Client: The target is a bacterial DUF3293 domain-containing protein, with this sequence: MIDKKLWRAYAQIRFHFSALPLKAEFAVITAWNPRSLRLSDNENRQKNQHLQQYLIGYDWVEFLVGGEDFCWYEESFAVCMPLIEAKKLAMKFDQNAIYYVINDELTLHACVGEQRLHLGSLSEKRK

The starting minibinder is: SEVLEFVKSFLRLFRDAIKQGEFKNKEEIIETIKEFIEDLKEEETEENPEEVKKLIKKFKKIIKKYKKGTTEELLKMIDEMLQ

Here is the predicted structure of the unmutated complex.
Amino acid sequence: MIDKKLWRAYAQIRFHFSALPLKAEFAVITAWNPRSLRLSDNENRQKNQHLQQYLIGYDWVEFLVGGEDFCWYEESFAVCMPLIEAKKLAMKFDQNAIYYVINDELTLHACVGEQRLHLGSLSEKRK
Amino acid sequence: SEVLEFVKSFLRLFRDAIKQGEFKNKEEIIETIKEFIEDLKEEETEENPEEVKKLIKKFKKIIKKYKKGTTEELLKMIDEMLQ
Repeated sequence: MIDKKLWRAYAQIRFHFSALPLKAEFAVITAWNPRSLRLSDNENRQKNQHLQQYLIGYDWVEFLVGGEDFCWYEESFAVCMPLIEAKKLAMKFDQNAIYYVINDELTLHACVGEQRLHLGSLSEKRK
Repeated sequence: SEVLEFVKSFLRLFRDAIKQGEFKNKEEIIETIKEFIEDLKEEETEENPEEVKKLIKKFKKIIKKYKKGTTEELLKMIDEMLQ
């Protein structure tokens, strides 16, 4: 699914947010950097505008997902959406993986295949 | 079509994963295709039933060929679908 280097990079991610979605179960998804190929911020924001159209009717808030110092980050959506539905949506935007949260427990899920990695507590990864 | 774009997104991600050695063995690769066939069935609507059936049939043929073939042959079939 995802090579070992990319899995390690995803696992070291931090989250910035000012609000949580209403439910304790939600996905964190983005359209930034499809296939993990770096695009300009403007291109990435345009792709996220497209992704946002699929979120109409869902409860969602904005997250930033980035490295420990946030020198790099991806603008993302925390959305109350079932895991399987979120994986399919992210796949349509060429995303390798998504995050999924259940009662503050954070898991990384590959979009293609069955790989997953438990990452611990979202609140402990909050920046 | 929307279904075809969904298939191409899967194929691009799948091809990358195969080339990067993310699958342990041939069985895992086959199961991934079977899982996607199930996803594809859920994309069926009144407007696209023949297109979805054609795509499912094509993936089933790919599984049959891959069971007797090589990963390099699978990658070639994927590339042909992505044109």

Consultant: Every structure and binding outcome here comes from computation, not measurement.

Client: Does pairing p.Asp16Glu with p.Glu22His in the binder sacrifice binding strength?

Consultant: Yes, predicted strength falls sharply. Originally, Asp16 in the binder's first helix forms a salt bridge with target Arg35. Binder loop residue Glu22 rests against target Met1, Ile2 and Asp3, with hydrogen bonds to the Asp3 backbone and to Gln115. The variant has no reliable placement, so blame can't be divided between the mutations.

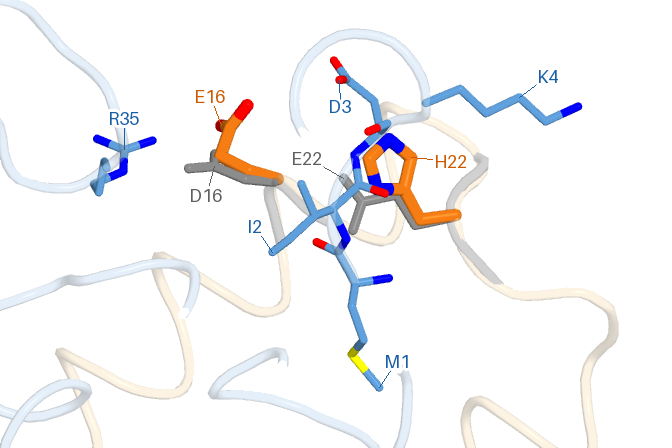
Mutations p.Asp16Glu and p.Glu22His are overlaid on the earlier pose near target Met1 to Lys4 and Arg35, with old side chains gray, new ones orange and target residues blue. These views use one predicted model apiece and draw its polar contacts as dashes; the text follows the consensus of the predictions, so the two can differ.

Client: What does p.Asp16Ala do to the strength of the complex?

Consultant: It greatly weakens the modelled complex, leaving no dependable pose. Alanine can't pair with target Arg35, which suggests that the aspartate's charge helps position the binder.

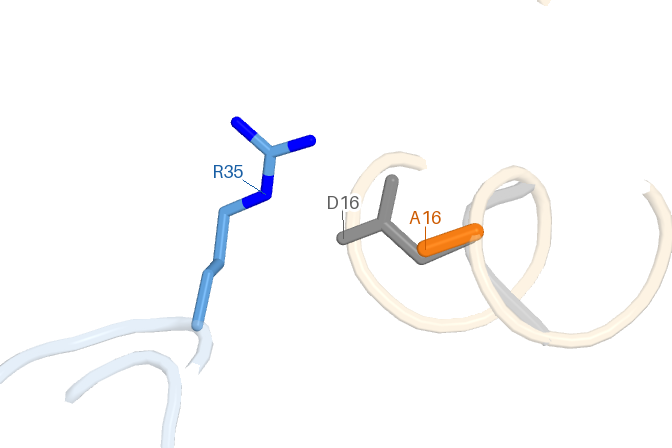
Mutation p.Asp16Ala is overlaid on the earlier pose beside target Arg35.

Client: Does the variant with p.Lys19Arg and p.Asp39Leu outperform the starting design?

Consultant: Yes, it outperforms in predicted binding and becomes the working design. Binder position 19 makes no lasting contact either way. In the second helix, Leu39 gives up aspartate's salt bridge to target Lys88 but still lies against it, perhaps suiting the lysine's hydrocarbon stem. Binder Glu43 now pairs with Lys88, and binder Phe36 meets target Met91. Leucine is the likelier contributor, though the mutations aren't separated.

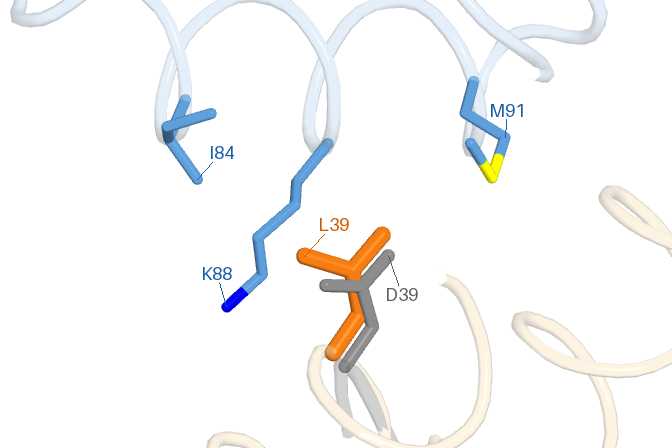
Mutation p.Asp39Leu appears with target Ile84, Lys88 and Met91.

Client: Is the p.Ser9Arg variant predicted to bind more strongly?

Consultant: No, it is predicted to bind far more weakly, and its placement is uncertain. Ser9, in the binder's first helix, only grazes target Met91, Lys92 and Asp94. A long, charged arginine may simply not fit there.

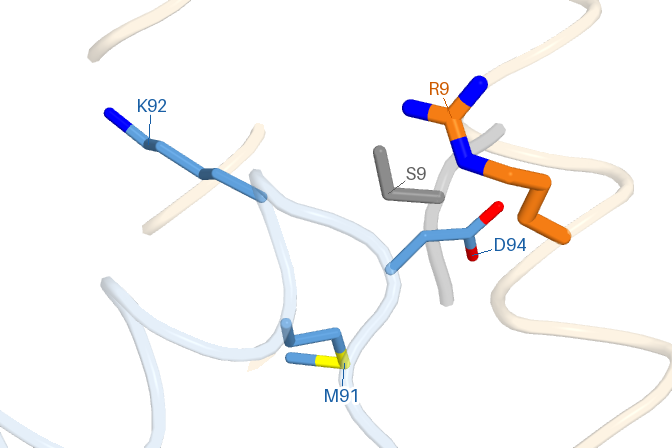
Mutation p.Ser9Arg appears with target Met91, Lys92 and Asp94.

Client: What's the verdict on p.Glu43Asp?

Consultant: Unfavourable, with weaker predicted binding. From the binder's second helix, Glu43 forms salt bridges with target Lys88 and Lys92, whereas Asp43 just brushes Lys88. The charge is the same but the side chain is one carbon shorter, so reach seems to matter.

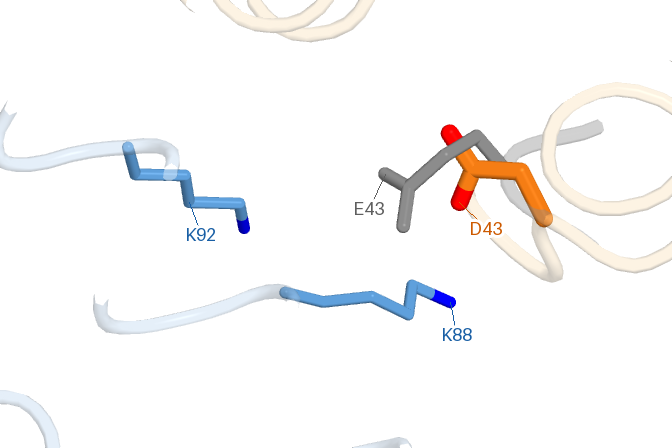
Mutation p.Glu43Asp is shown beside target Lys88 and Lys92.

Client: Claim: the variant with p.Ser9Asp and p.Asp16Arg binds better than the working design. Agree or disagree?

Consultant: Disagree; computed binding is much worse, with no trustworthy pose. Binder Arg16 would put a positive charge where aspartate pairs with target Arg35. Binder Asp9 would put a negative one near target Asp94, where serine makes only light contact. Either repulsion could be responsible.

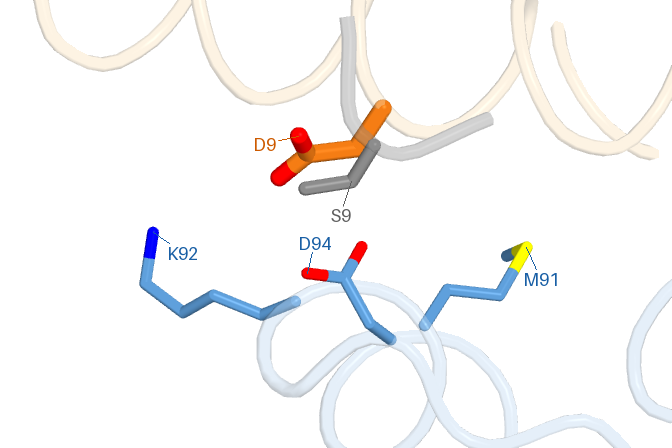
Mutation p.Ser9Asp is shown with target Met91, Lys92 and Asp94.

Client: Does p.Leu39Glu sacrifice binding strength?

Consultant: Yes, a great deal of predicted strength is lost. Binder Glu39 replaces leucine's packing against target Lys88 with a salt bridge. Meanwhile, binder Phe36 loses target Met91, and binder Glu43 loses its bridge to target Lys92. Designs with either acid at position 39 trail those with leucine, so nonpolar packing probably supports the neighbouring contacts better.

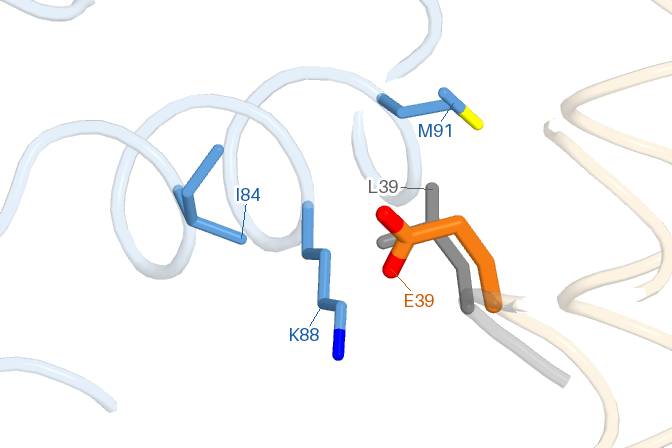
Mutation p.Leu39Glu appears with target Ile84, Lys88 and Met91.

Client: What do p.Gln20Gly and p.Glu35Val together do to the strength of the complex?

Consultant: They strengthen it in the prediction, and both join the working design. Glu35, in the binder's second helix, lies against the similarly negative target Glu114, while Val35 has no persistent contact. Binder position 20 skims target Asp3 before and after. Relief of repulsion is a plausible reason, though glycine may contribute too.

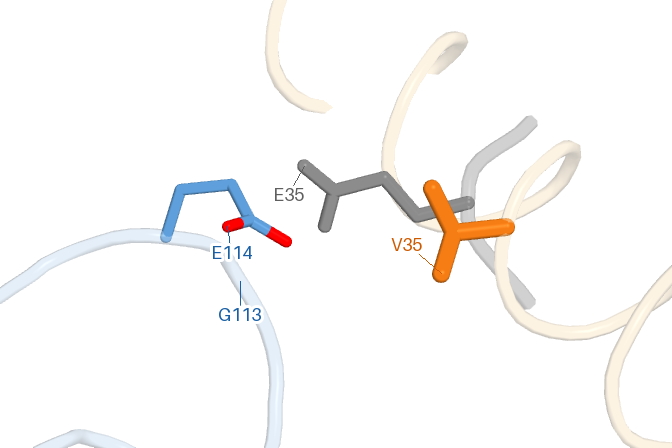
Mutation p.Glu35Val is shown near target Gly113 and Glu114.

Client: Does the variant with p.Arg12Glu and p.Leu13Asp outperform the working design?

Consultant: No, it is predicted to underperform badly and can't be placed reliably. In the binder's first helix, Arg12 pairs with target Asp94 and lies against target Arg35 despite their like charges. Binder Leu13 nestles among target Met91, Asp94, Gln95, Asn96 and Val112. The new acids would reverse the charge facing Asp94 and put a charge into a packed site, and both are probably costly.

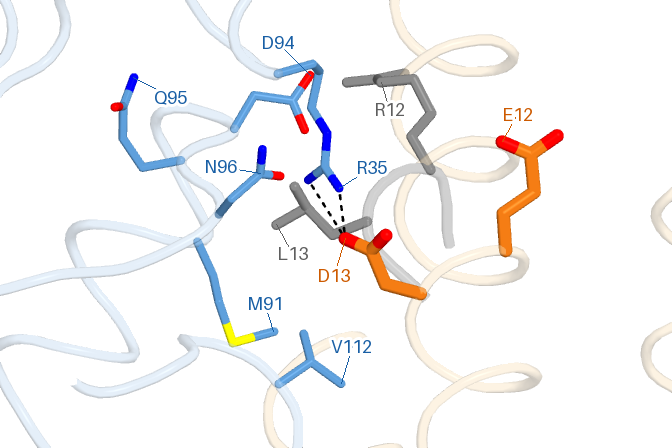
Mutations p.Arg12Glu and p.Leu13Asp appear with target Arg35, Met91, Asp94, Gln95, Asn96 and Val112.

Client: Is the variant with p.Arg12Ala and p.Glu43Lys predicted to bind more strongly?

Consultant: No, much weaker binding is expected. Binder Ala12 loses arginine's contacts with target Arg35 and Asp94. Binder Lys43 can't bridge to target Lys88 and Lys92, and only grazes the latter. The binder also shifts: its Ser9, Asp16 and Ala17 gain contacts, but its Phe6 leaves Lys88 and its Leu13 leaves target Met91 and Asp94. The lost charge pairs may help hold the original alignment.

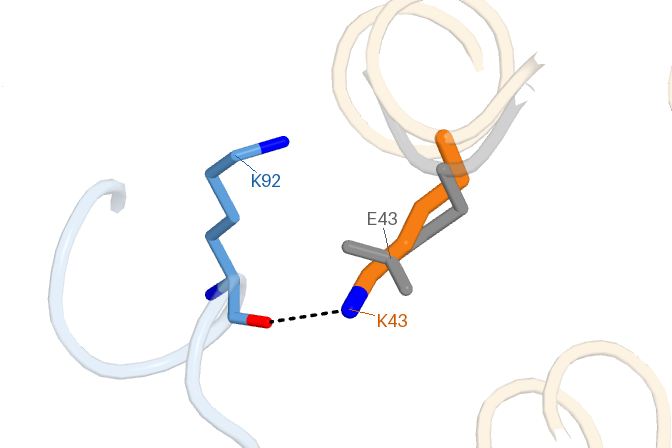
Mutation p.Glu43Lys appears near target Lys92, with the old binder overlaid on the new pose.

Client: What's the verdict on p.Asp16Thr with p.Glu22His?

Consultant: Unfavourable: modelled binding weakens. Binder Thr16 loses the bridge to target Arg35. Binder His22 gives up the packing on target Ile2 and Asp3 and the backbone hydrogen bond, and merely brushes target Gln115. Added packing of binder Glu43 on target Lys88 doesn't compensate. A pose survives here, so the Arg35 bridge looks valuable but not indispensable. The contacts don't explain why this variant suffers less than the others at position 16.

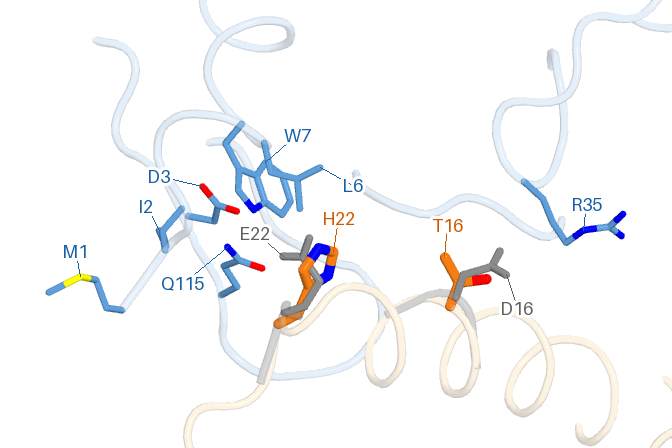
Mutations p.Asp16Thr and p.Glu22His appear with target Met1, Ile2, Asp3, Arg35 and Gln115.

Client: Claim: the variant with p.Leu13Asn and p.Glu42Gln is a better binder than the working design. Agree or disagree?

Consultant: Disagree; it is predicted to bind far worse, and its pose is unresolved. Asparagine puts a polar amide into binder Leu13's site by target Met91 and Val112. Glutamine removes the charge that binder Glu42 uses to pair with target Lys88. Either change could matter.

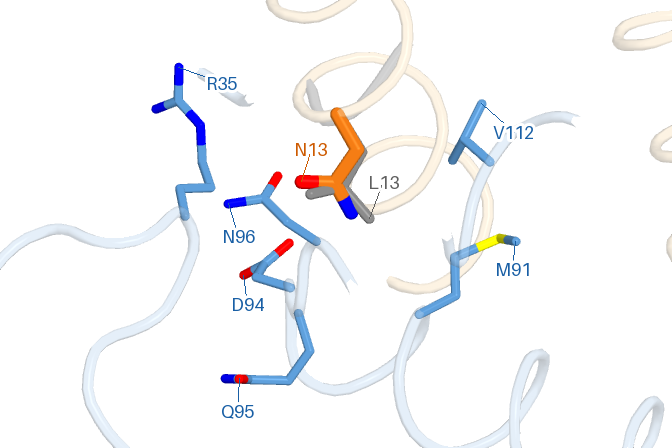
Mutation p.Leu13Asn is overlaid on the earlier pose among target Met91, Asp94, Gln95, Asn96 and Val112.

Client: Does p.Glu22Leu sacrifice binding strength?

Consultant: No, predicted strength improves, and the working design takes on this mutation. Binder Leu22 loses glutamate's hydrogen bond to the backbone of target Asp3, but keeps the packing on target Ile2 and Asp3 and extends it to Lys4. Broader packing, and perhaps the removal of a negative charge near Asp3, seems to outweigh that bond.

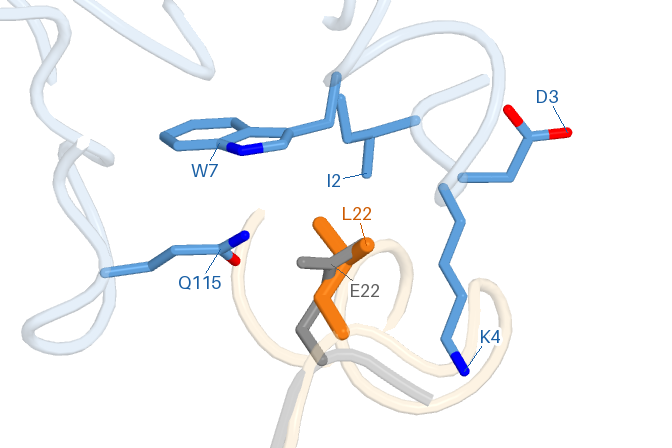
Mutation p.Glu22Leu appears with target Ile2, Asp3, Lys4, Trp7 and Gln115.

Client: What do p.Leu13Asn and p.Phe23Met do to the strength of the complex?

Consultant: They weaken it severely in the prediction, leaving no credible placement. Binder loop residue Phe23 only skims target Val112 and Gly113, whereas binder Leu13 is extensively packed. Both variants carrying Asn13 lose their pose, which points to the leucine, although neither changes it alone.

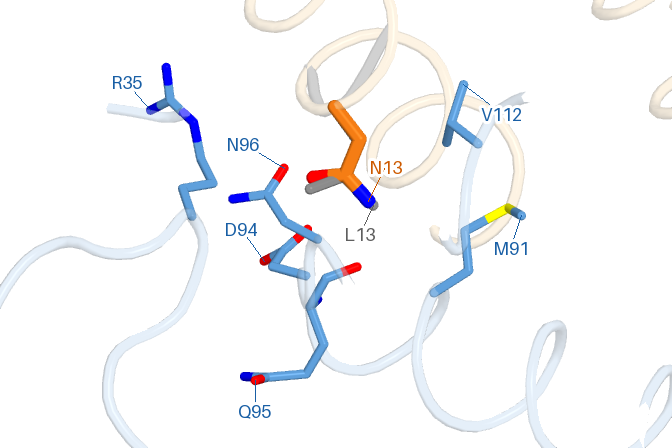
Mutation p.Leu13Asn is laid onto the earlier pose near target Arg35, Met91, Asp94, Gln95, Asn96 and Val112.

Client: Does the variant with p.Phe14Leu and p.Gly20Lys outperform the working design?

Consultant: No, its computed binding falls far short. Binder Leu14 still meets target Val112, as phenylalanine does, while binder Lys20 loses glycine's faint contact with target Ile2, Asp3 and Lys4. Binder Asp16 and Leu22 lose their packing on target Met1 and Lys4 respectively, and binder Arg12 comes close to the positive target Arg35. The fit at the target's N-terminus seems disturbed, but either mutation could cause that.

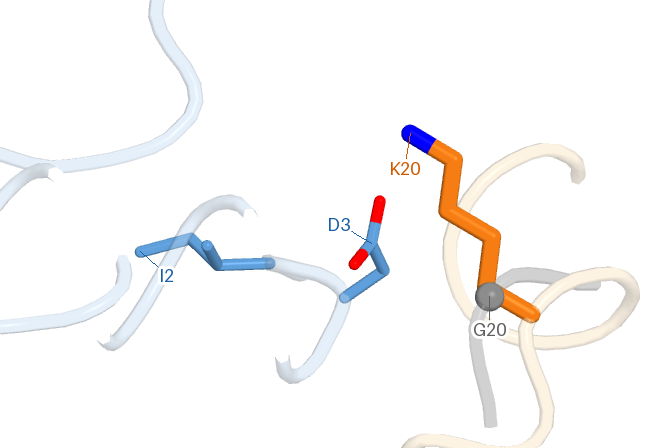
Mutation p.Gly20Lys is shown near target Ile2 and Asp3.

Client: Is the p.Phe6Glu variant predicted to bind more strongly?

Consultant: No, it is expected to bind much more weakly. Phe6, in the binder's first helix, lies across target Lys88, Met91 and Lys92. Glu6 trades that for a salt bridge with Lys92. Farther away, binder Leu22 leaves target Ile2, Asp3 and Lys4 for Gln115. As at position 39, covering the nonpolar parts of this patch appears to be worth more than another charge pair.

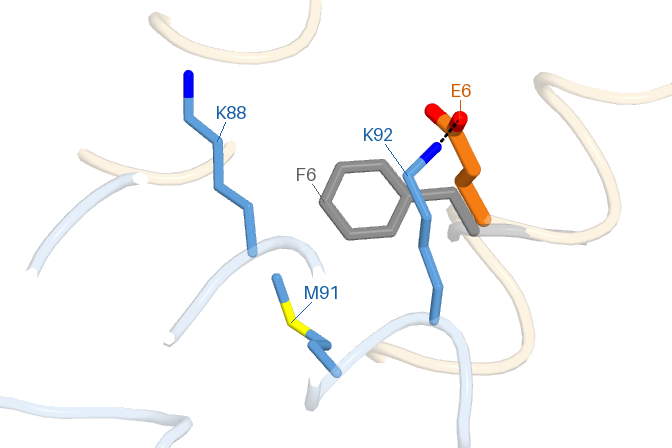
Mutation p.Phe6Glu appears with target Lys88, Met91 and Lys92.

Client: Which design is best overall?

Consultant: The one carrying p.Lys19Arg, p.Gln20Gly, p.Glu22Leu, p.Glu35Val and p.Asp39Leu. It has a confidently modelled interface and far better predicted binding than the start. Its sequence is: SEVLEFVKSFLRLFRDAIRGGLFKNKEEIIETIKVFIELLKEEETEENPEEVKKLIKKFKKIIKKYKKGTTEELLKMIDEMLQ

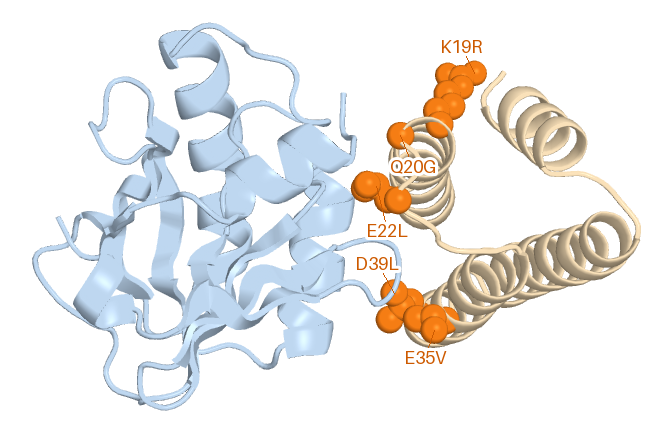
The whole final complex shows the target in pale blue and the binder in pale orange, with side chains that differ from the start as orange spheres.

Client: What does this target want from a binder?

Consultant: The predictions favour a nonpolar centre over target Met91 and Val112, supplied by binder Phe6, Phe10, Leu13, Phe14 and Phe36. They also favour leucine at binder position 39, against target Lys88, and at position 22, against the target's N-terminus.

Around that centre, they favour well-placed charges: binder Asp16 for target Arg35, binder Arg12 for target Asp94, and binder Glu43, long enough to reach target Lys88 and Lys92, with binder Glu42 alongside. Binder position 9 does best with a small serine, which hydrogen bonds to Asp94 in the final model. Binder Gly20 and an uncharged Val35 are favoured as a pair.

The predictions argue against polar or charged replacements for binder Leu13, bulk or charge at position 9, replacing Asp16, and probably an acid beside target Glu114. They also disfavour trading the packing at binder positions 6 and 39 for salt bridges, however inviting the target's lysines look.